A glycine sits in the middle of a helical patch on OBP45, an odorant-binding protein from the hoverfly Episyrphus balteatus. Having no side chain, it leaves a stretch of helix open among leucines and glutamates. Our starting nanobody is modelled against this patch.

The target sequence: MLAALASAANNLQMREDCARELQIKNYQRNTIPEGHLGKCFMKCMYEKNGVYDKENGFNIEKIYNEIKKHHSPRIAEGELLGLVENCVKESNKADDPCERVYRSSVCFDKLD

The starting nanobody: EVQLVESGGGLVQAGGSLRLSCVASGITISGNVIAWYRQPPGNERDWVATIYRAIKIYADSVKGRFTVSRDNAKNTLYLQMNSLEPEDTATYYCWDFQNRIWGQGTLVTVSS

This is the structural model for those sequences.
């Protein structure tokens, strides 16, 4: 679980706010909606955590610092920043911001 | 085609300072994740520092003594090494994460 690790203690309100903004009816806690709606839910969560923003894109420094706390022991600390940057670079090839965040989240999960 | 060339190594007394350069050709390094590594005699290569845009990270063993920087106009990465100790004796290499290219190295010897 991605940038959600950074907000685990406080993300219940963020999830409910994101569900409301995206007009998700009958939102169930600890779930992510299916399909594109789920990708946009993840983008909303990234935005509320301050790690993604429409104008500036991914905040690589914040993402690196959060992943560093929980990254896989087989990845040396010196390698992690390059891997995070590569995840973002590959994900930015998508035009849709929801798709970008989804692709980044999948890529970041491999670094935990 | 793509080449990284380190320079500035030499013999220095403990407590002294030295500035290493890594000149890139065939690529522009301003947007890349670039790092310094070092290989002590008879040992494996250890990470020293990484720079990406304004982000600079350091191994614990060099924090407060070493500073990484970049001059984009000269396409050059620098490592300023202060308060040198005999344990800093190593061949120092620069590494470009995006192109996966090492330089040839420059030897730093710190005498007591």
């Amino acid at each position: 679980m991605l940038a959600a690790l950074a907000s685990a203690a406080n993300n219940l309100q963020m999830r409910e706010d994101c569900a409301r903004e995206l007009q998700i009816k009958n939102y169930q806690r600890n779930t992510i909606p299916e399909g594109h709606l789920g990708k946009c839910f993840m983008k909303c969560m990234y935005e509320k955590n301050g790690v993604y923003d429409k104008e500036n894109g991914f905040n690589i420094e914040k993402i690196y610092n959060e992943i560093k706390k929980h990254h896989s022991p087989r990845i040396a600390e010196g390698e992690l920043l390059g891997l995070v940057e590569n995840c973002v670079k590959e994900s930015n090839k998508a035009d849709d911001p929801c798709e970008r965040v989804y692709r980044s989240s999948v890529c970041f999960d491999k670094l935990d | 085609e793509v080449q990284l060339v380190e320079s500035g190594g030499g013999l220095v007394q403990a407590g002294g300072s030295l500035r290493l350069s890594c000149v890139a050709s065939g690529i522009t390094i301003s947007g890349n994740v670039i790092a310094w590594y070092r290989q002590p005699p008879g040992n494996e290569r250890d990470w020293v520092a990484t720079i990406y845009r304004a982000i600079k990270i350091y191994a614990d063993s060099v924090k407060g003594r070493f500073t990484v920087s970049r001059d984009n106009a000269k396409n050059t990465l620098y490592l300023q090494m202060n308060s040198l100790e005999p344990e800093d004796t190593a061949t120092y290499y620069c590494w470009d994460f995006q192109n996966r290219i090492w330089g040839q190295g420059t030897l730093v010897t710190v005498s007591s």

All structures and outcomes here are computed predictions, untested by experiment. Numbering runs sequentially along each chain, without an antibody scheme.

The glycine is the target's Gly82, covered by the nanobody's Val33 in CDR1 and Phe97 in CDR3. From CDR2, Tyr52, Ile55 and Ile57 reach a surface that includes the target's Ile60, Glu61, Tyr64 and Leu81. Each trial mutates the working design, meaning the best nanobody so far.

The first trial combines Thr50→Tyr and Tyr52→Arg in CDR2. Thr50 only grazes the target's Gly78 and Leu81, while Tyr52 rests against its Ile60 and Glu85. Predicted binding is far weaker, and no reliable pose emerges. Tyrosine may crowd position 50, or arginine may suit the partly nonpolar surface poorly.

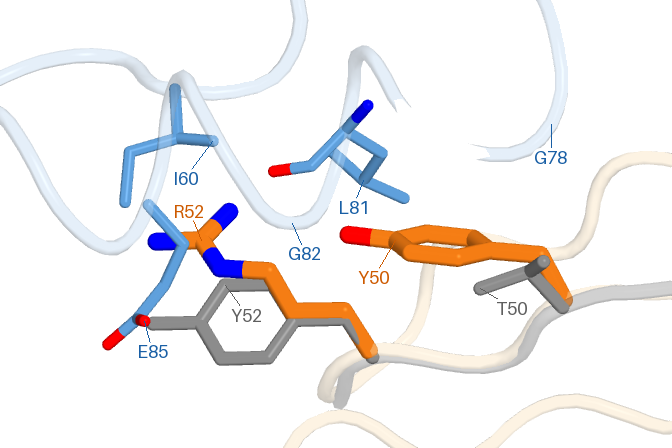
Thr50→Tyr and Tyr52→Arg on the earlier pose, with old side chains gray, new ones orange, and target residues including Ile60, Leu81 and Glu85 blue. These views use one predicted model apiece and draw its polar contacts as dashes; the text counts only contacts that most of the models share.

Next come Ile57→Ala and Gln98→Ile. Ile57 lies against the target's Tyr64 and Leu81, and Gln98 hydrogen-bonds to its Glu85. This variant is predicted to bind worse. In a shifted pose, Ile98 meets the target's Glu85 and Lys89, while Ala57 just brushes Tyr64 and Gly78. Either the thinner packing or the lost side-chain hydrogen bond could be responsible.

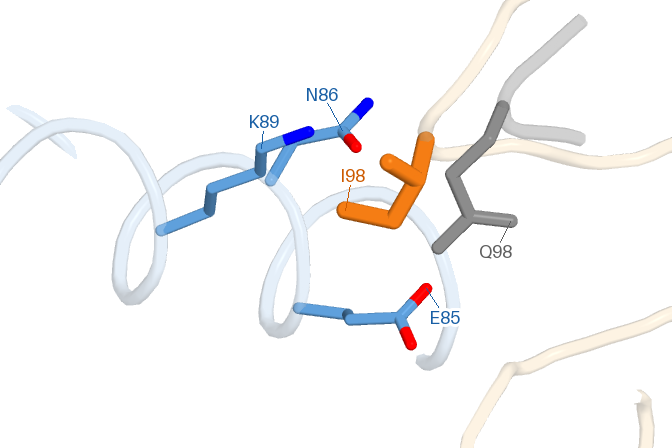
Gln98→Ile beside the target's Glu85, Asn86 and Lys89.

Gly31→Asp changes a CDR1 residue with no lasting target contact, and Phe97→His changes a ring that touches the target's Glu79 and Gly82. Together they are predicted to boost binding, and both enter the working design. His97 stays on Gly82, while Asp31 finds no steady partner. The contacts alone don't explain the gain.

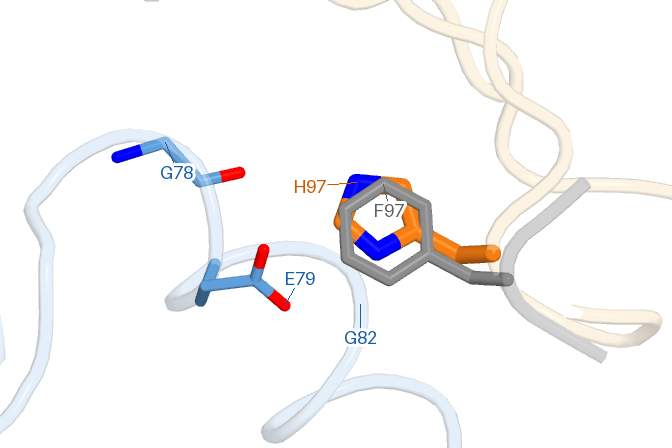
Phe97→His near the target's Gly78, Glu79 and Gly82.

Val33→Arg is paired with Tyr52→Ser. Val33 sits against the target's Gly82 and Glu85, and Tyr52 against its Ile60 and Glu85. The result is expected to be a much weaker binder and cannot be placed with confidence. Arginine might seem suited to an acidic patch, but it may not fit in valine's space, and serine removes most of the bulk at 52.

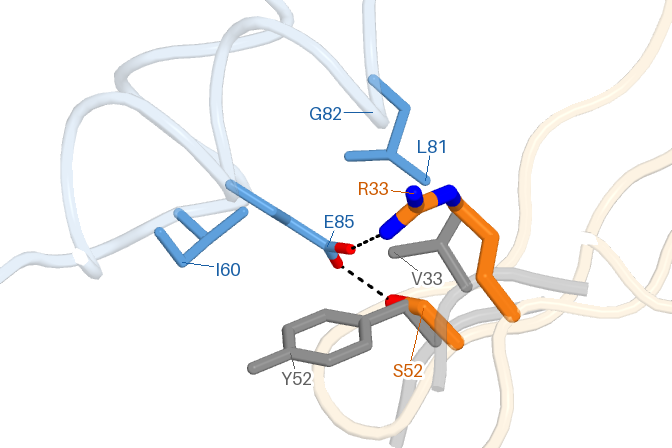
Val33→Arg and Tyr52→Ser with the target's Ile60, Leu81, Gly82 and Glu85.

Tyr52→Trp and His97→Tyr enlarge two rings, the first touching the target's Ile60 and Glu85, the second its Gly82. Predicted binding is much weaker, with no dependable pose. One or both positions may lack the room.

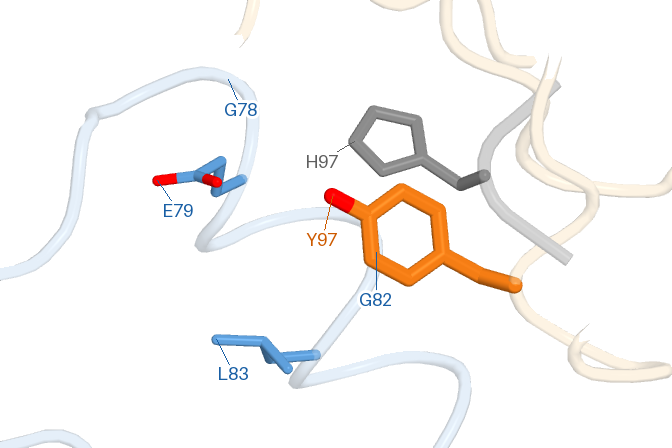
His97→Tyr by the target's Glu79, Gly82 and Leu83.

The next trial makes Thr50→Asn and Ile55→Val. Thr50 skims the target's Gly78 and Leu81, and Ile55 now contacts its Ile60, Glu61 and Leu81. These modest changes are predicted to diminish binding sharply, leaving the nanobody's placement uncertain. Valine may fall short of the surface, or asparagine's amide may sit badly beside the target's leucine.

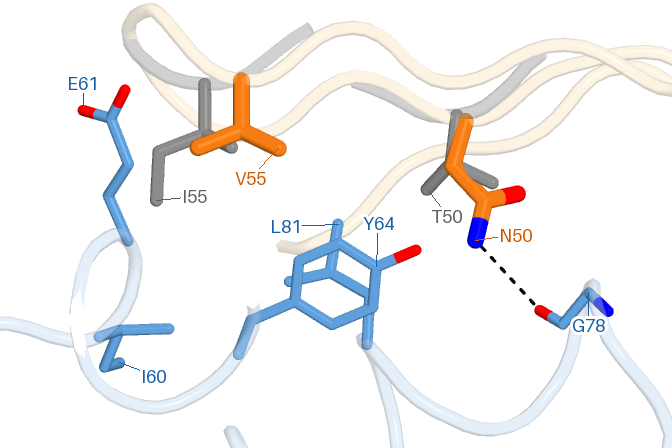
Thr50→Asn and Ile55→Val amid the target's Ile60, Glu61, Gly78 and Leu81.

Ile55→Thr, on its own, puts a small polar group where isoleucine meets the target's Ile60, Glu61 and Leu81. The variant is predicted to bind worse. Thr55 hydrogen-bonds to Glu61 through both side chain and backbone, but the pose shifts, and among other changes the nanobody's Ile57 leaves the target's Leu81. The new hydrogen bonds apparently fail to repay the lost nonpolar contact.

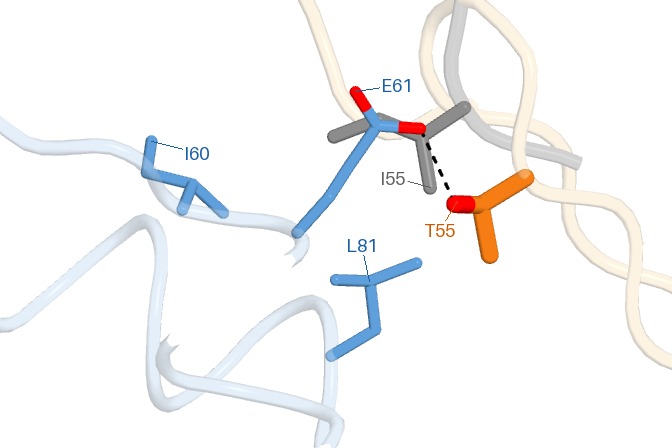
Ile55→Thr next to the target's Ile60, Glu61 and Leu81.

Ile57→Leu and His97→Leu alter the side chain on the target's Tyr64 and Leu81 and the ring over its Gly82. A far weaker binder is expected, and there is no trustworthy pose to inspect. Leucine branches differently from isoleucine and lacks histidine's flat face, so shape could matter at either position.

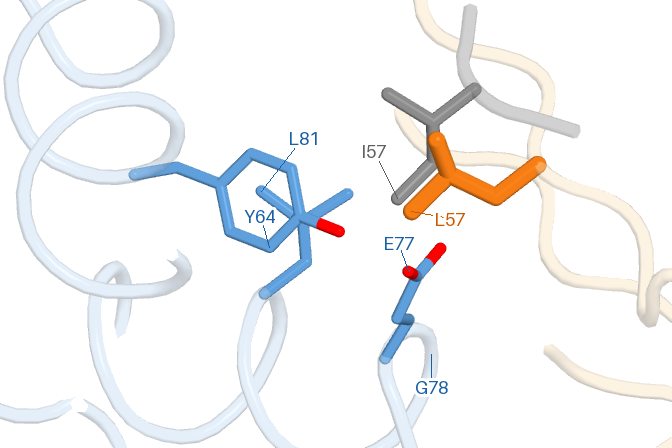
Ile57→Leu with the target's Tyr64, Glu77, Gly78 and Leu81.

His97→Phe restores the original ring over the target's Gly82 while keeping the nanobody's Asp31. Predicted binding is weaker, even though Phe97 touches the target's Glu79 as well as Gly82. Histidine is therefore favored in this particular design, perhaps because a polar ring is a better neighbor for glutamate.

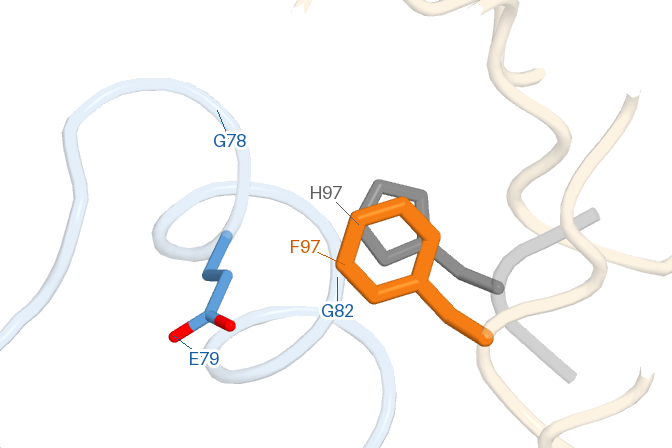
His97→Phe beside the target's Gly78, Glu79 and Gly82.

Ile55→His and Ile57→Val replace two CDR2 isoleucines at once. Both touch the target's Leu81, with Ile55 also reaching its Ile60 and Glu61, and Ile57 its Tyr64. The double mutant is predicted to bind far worse, and it docks in a different pose. His55 now lies against the target's Asn86 and Glu90 and hydrogen-bonds to the backbone of Asn86, while Val57 ends up on the target's Glu79, Gly82 and Leu83. The move suggests that the two isoleucines help hold the nanobody in its usual orientation, although this trial can't separate their contributions.

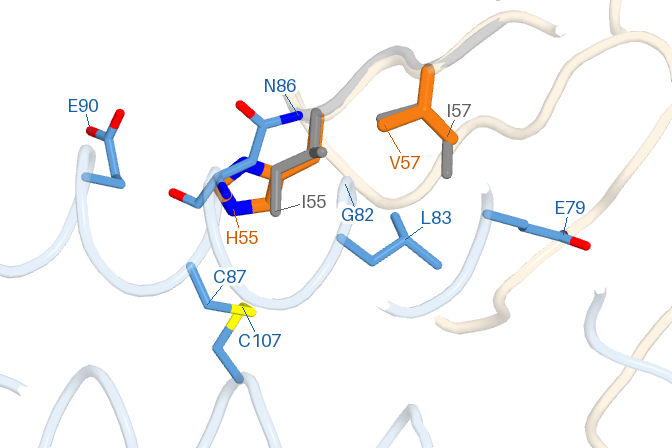
Ile55→His and Ile57→Val, with the earlier nanobody laid onto the new pose, near the target's Glu79, Gly82, Leu83, Asn86 and Glu90.

His97→Lys swaps the ring on the target's Gly82 for a flexible, positively charged chain. It is predicted to diminish binding. Lys97 still reaches Gly82 but forms no salt bridge with the target's nearby Glu79, so it seems to give up a flat contact surface for little return.

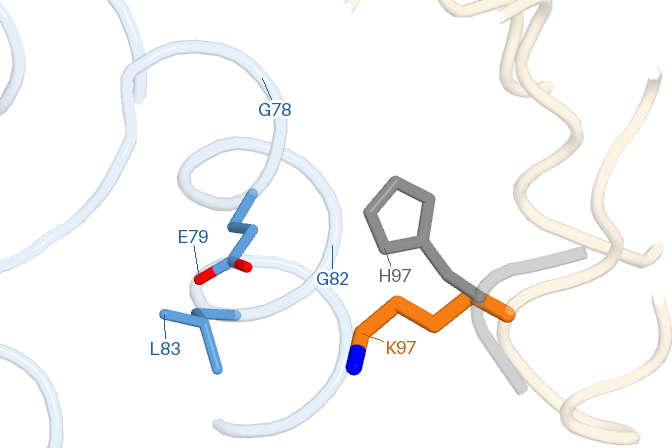
His97→Lys alongside the target's Glu79, Gly82 and Leu83.

Ile55→Phe puts an aromatic ring in place of the branched chain that meets the target's Ile60, Glu61 and Leu81. Predicted binding is stronger, and Phe55 joins Asp31 and His97 in the working design. The ring keeps the contacts with Glu61 and Leu81 and trades Ile60 for the target's Tyr64. Phenylalanine stays nonpolar while offering a broader surface, which probably suits the tyrosine and leucine that the nanobody's Ile57 also touches. That reading agrees with the earlier variants at 55, where every replacement is smaller or more polar than isoleucine.

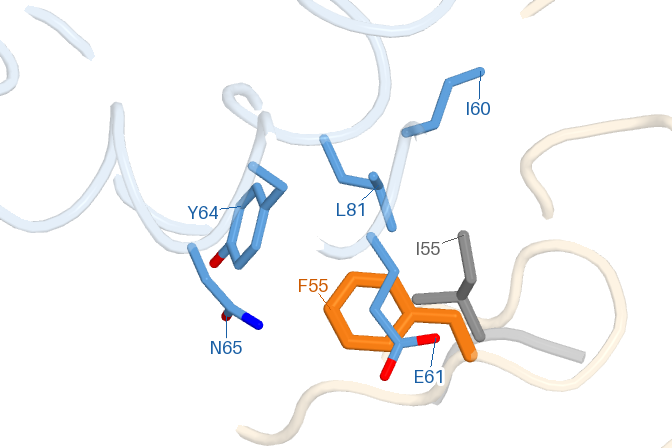
Ile55→Phe among the target's Ile60, Glu61, Tyr64, Asn65 and Leu81.

Ile57→Leu returns, this time with His97→Tyr. In the working design, Ile57 still rests on the target's Tyr64 and Leu81, and His97 on its Gly82. The pair is expected to make a much weaker binder, with no convincing placement on the target. Each mutation has now appeared in two variants with large predicted losses, but neither has been tried alone. Leucine's branching and tyrosine's extra length both remain possible causes.

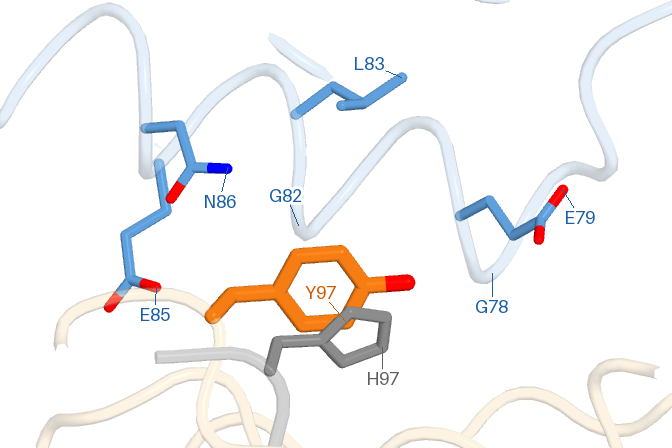
His97→Tyr with the target's Glu79, Gly82, Leu83, Glu85 and Asn86.

Ile29→Val trims a CDR1 residue that has no consistent contact with the target, and His97→Phe again changes the ring over the target's Gly82. Predicted binding is essentially unchanged, so the working design stays as it is. Val29 likewise finds no steady partner, while Phe97 covers the target's Gly82 and Leu83. The earlier His97→Phe variant has its ring against Glu79, and leucine may be the more suitable neighbor. Positions 29 and 55 also differ between those two variants, however, so the cause is uncertain.

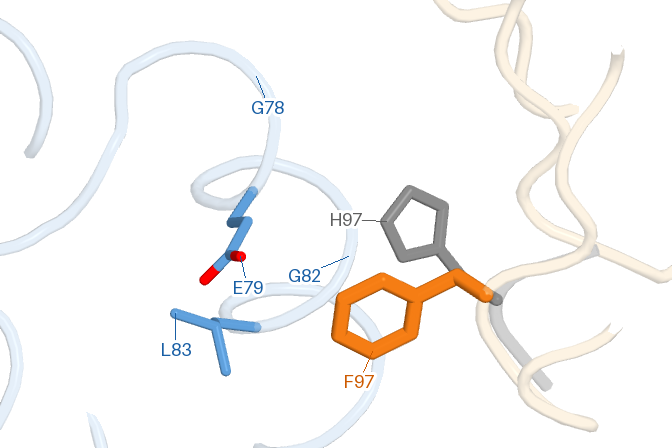
His97→Phe near the target's Gly78, Glu79, Gly82 and Leu83.

Another trial couples His97→Phe with Tyr52→Leu. Beforehand, Tyr52 touches the target's Ile60 and Glu85, and His97 its Gly82. This variant is predicted to bind better, and both mutations pass into the working design. Leu52 settles against the target's Leu81 and Glu85, and Phe97 again spans its Gly82 and Leu83. Glu85 also changes partners, losing its hydrogen bond to the nanobody's Gln98 and gaining a salt bridge with the nanobody's Arg53. Since Phe97 makes the same contacts in the previous trial without a gain, Leu52 is a plausible contributor, perhaps by making room for the arginine. It is not tested alone, so the credit belongs to the pair.

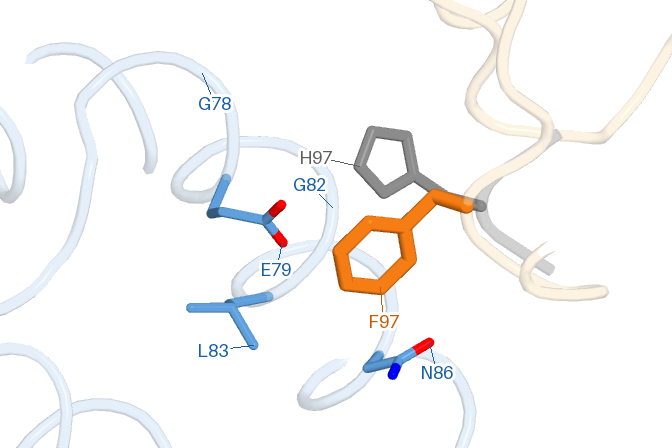
His97→Phe against the target's Gly82 and Leu83, with Glu79 and Asn86 nearby.

Phe97→Leu keeps the position nonpolar but removes the ring lying across the target's Gly82 and Leu83. A weaker binder is expected. Leu97 holds on to Gly82 and no longer reaches Leu83. With only one mutation involved, this is good evidence that nonpolar character isn't enough at 97. A broad, flat side chain probably covers the open stretch of helix better.

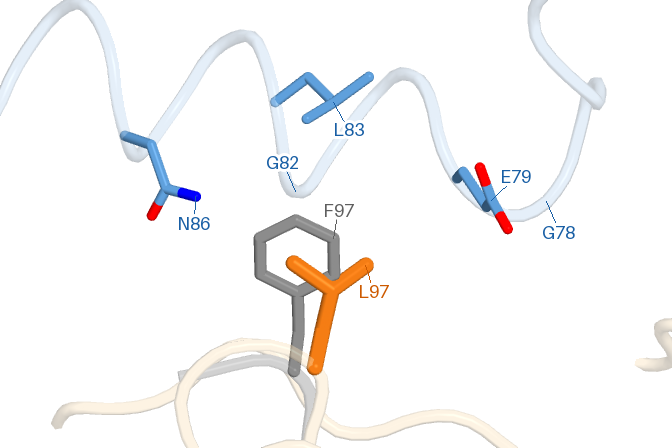
Phe97→Leu by the target's Glu79, Gly82, Leu83 and Asn86.

Tyr58→Lys comes with Phe97→Val. Tyr58, in CDR2, makes only glancing contact with the target's Glu77, whereas Phe97 sits on its Gly82 and Leu83. The mutations are predicted to diminish binding greatly, and the pose becomes unreliable. Valine is shorter still than leucine, so poor coverage of the glycine is a reasonable guess, though the lysine may share the blame.

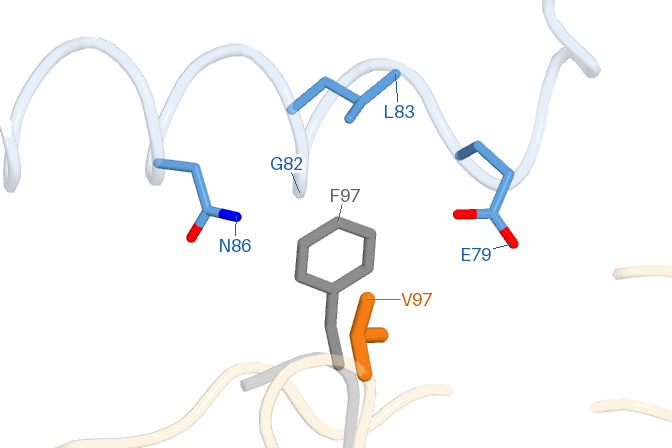
Phe97→Val, laid onto the earlier pose, beside the target's Glu79, Gly82, Leu83 and Asn86.

Phe55→Lys places a positive charge where the ring meets the target's Glu61, Tyr64 and Leu81. Predicted binding is far weaker, and no credible pose remains. A lysine could in principle pair with Glu61, but any such attraction appears too small to replace the ring's packing against tyrosine and leucine. As with threonine at this position, a polar partner for the glutamate seems a poor exchange for nonpolar contact.

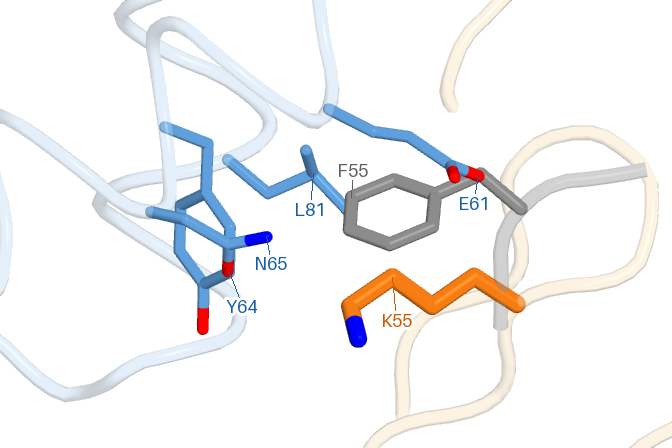
Phe55→Lys next to the target's Glu61, Tyr64, Asn65 and Leu81.

The best design overall is the one from the trial of Tyr52→Leu with His97→Phe. It differs from the start by Gly31→Asp, Tyr52→Leu and Ile55→Phe, since position 97 has returned to phenylalanine. It is predicted to bind far better than the starting nanobody, with moderate confidence in the modelled interface.

The final nanobody: EVQLVESGGGLVQAGGSLRLSCVASGITISDNVIAWYRQPPGNERDWVATILRAFKIYADSVKGRFTVSRDNAKNTLYLQMNSLEPEDTATYYCWDFQNRIWGQGTLVTVSS

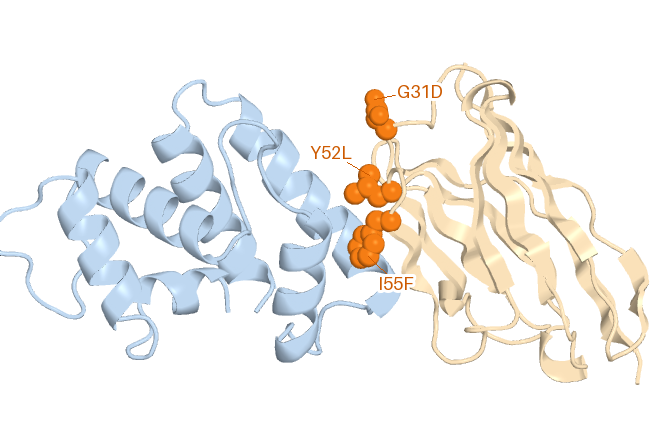
The final complex, with the target pale blue, the nanobody pale orange, and the side chains of Asp31, Leu52 and Phe55 as orange spheres.

For this target, the predictions favor nonpolar side chains gathered around its Leu81 and Tyr64. The nanobody's Leu52, Phe55 and Ile57 all touch that leucine, and the latter two also meet the tyrosine. The evidence is clearest at 55, where single mutations put phenylalanine above isoleucine, with threonine below and lysine far behind. Isoleucine at 57 and threonine at 50 look worth keeping, although they are only ever changed alongside other residues.

Over the target's Gly82, the predictions favor a ring at nanobody position 97, with the compact Val33 alongside. Histidine or phenylalanine can serve at 97, depending on the rest of the design, while lysine and leucine each weaken predicted binding. Around this core, the nanobody's framework Trp47 rests on the target's Glu77 and Gly78, and its Arg53 pairs with the target's Glu85.

The main thing to avoid is answering the target's many glutamates by putting charge into packing positions. Every variant with arginine or lysine at 33, 52, 55 or 97 is predicted to bind worse. The favored arrangement keeps well-fitted nonpolar chains and rings at those positions and leaves the salt bridge to a neighbor such as Arg53.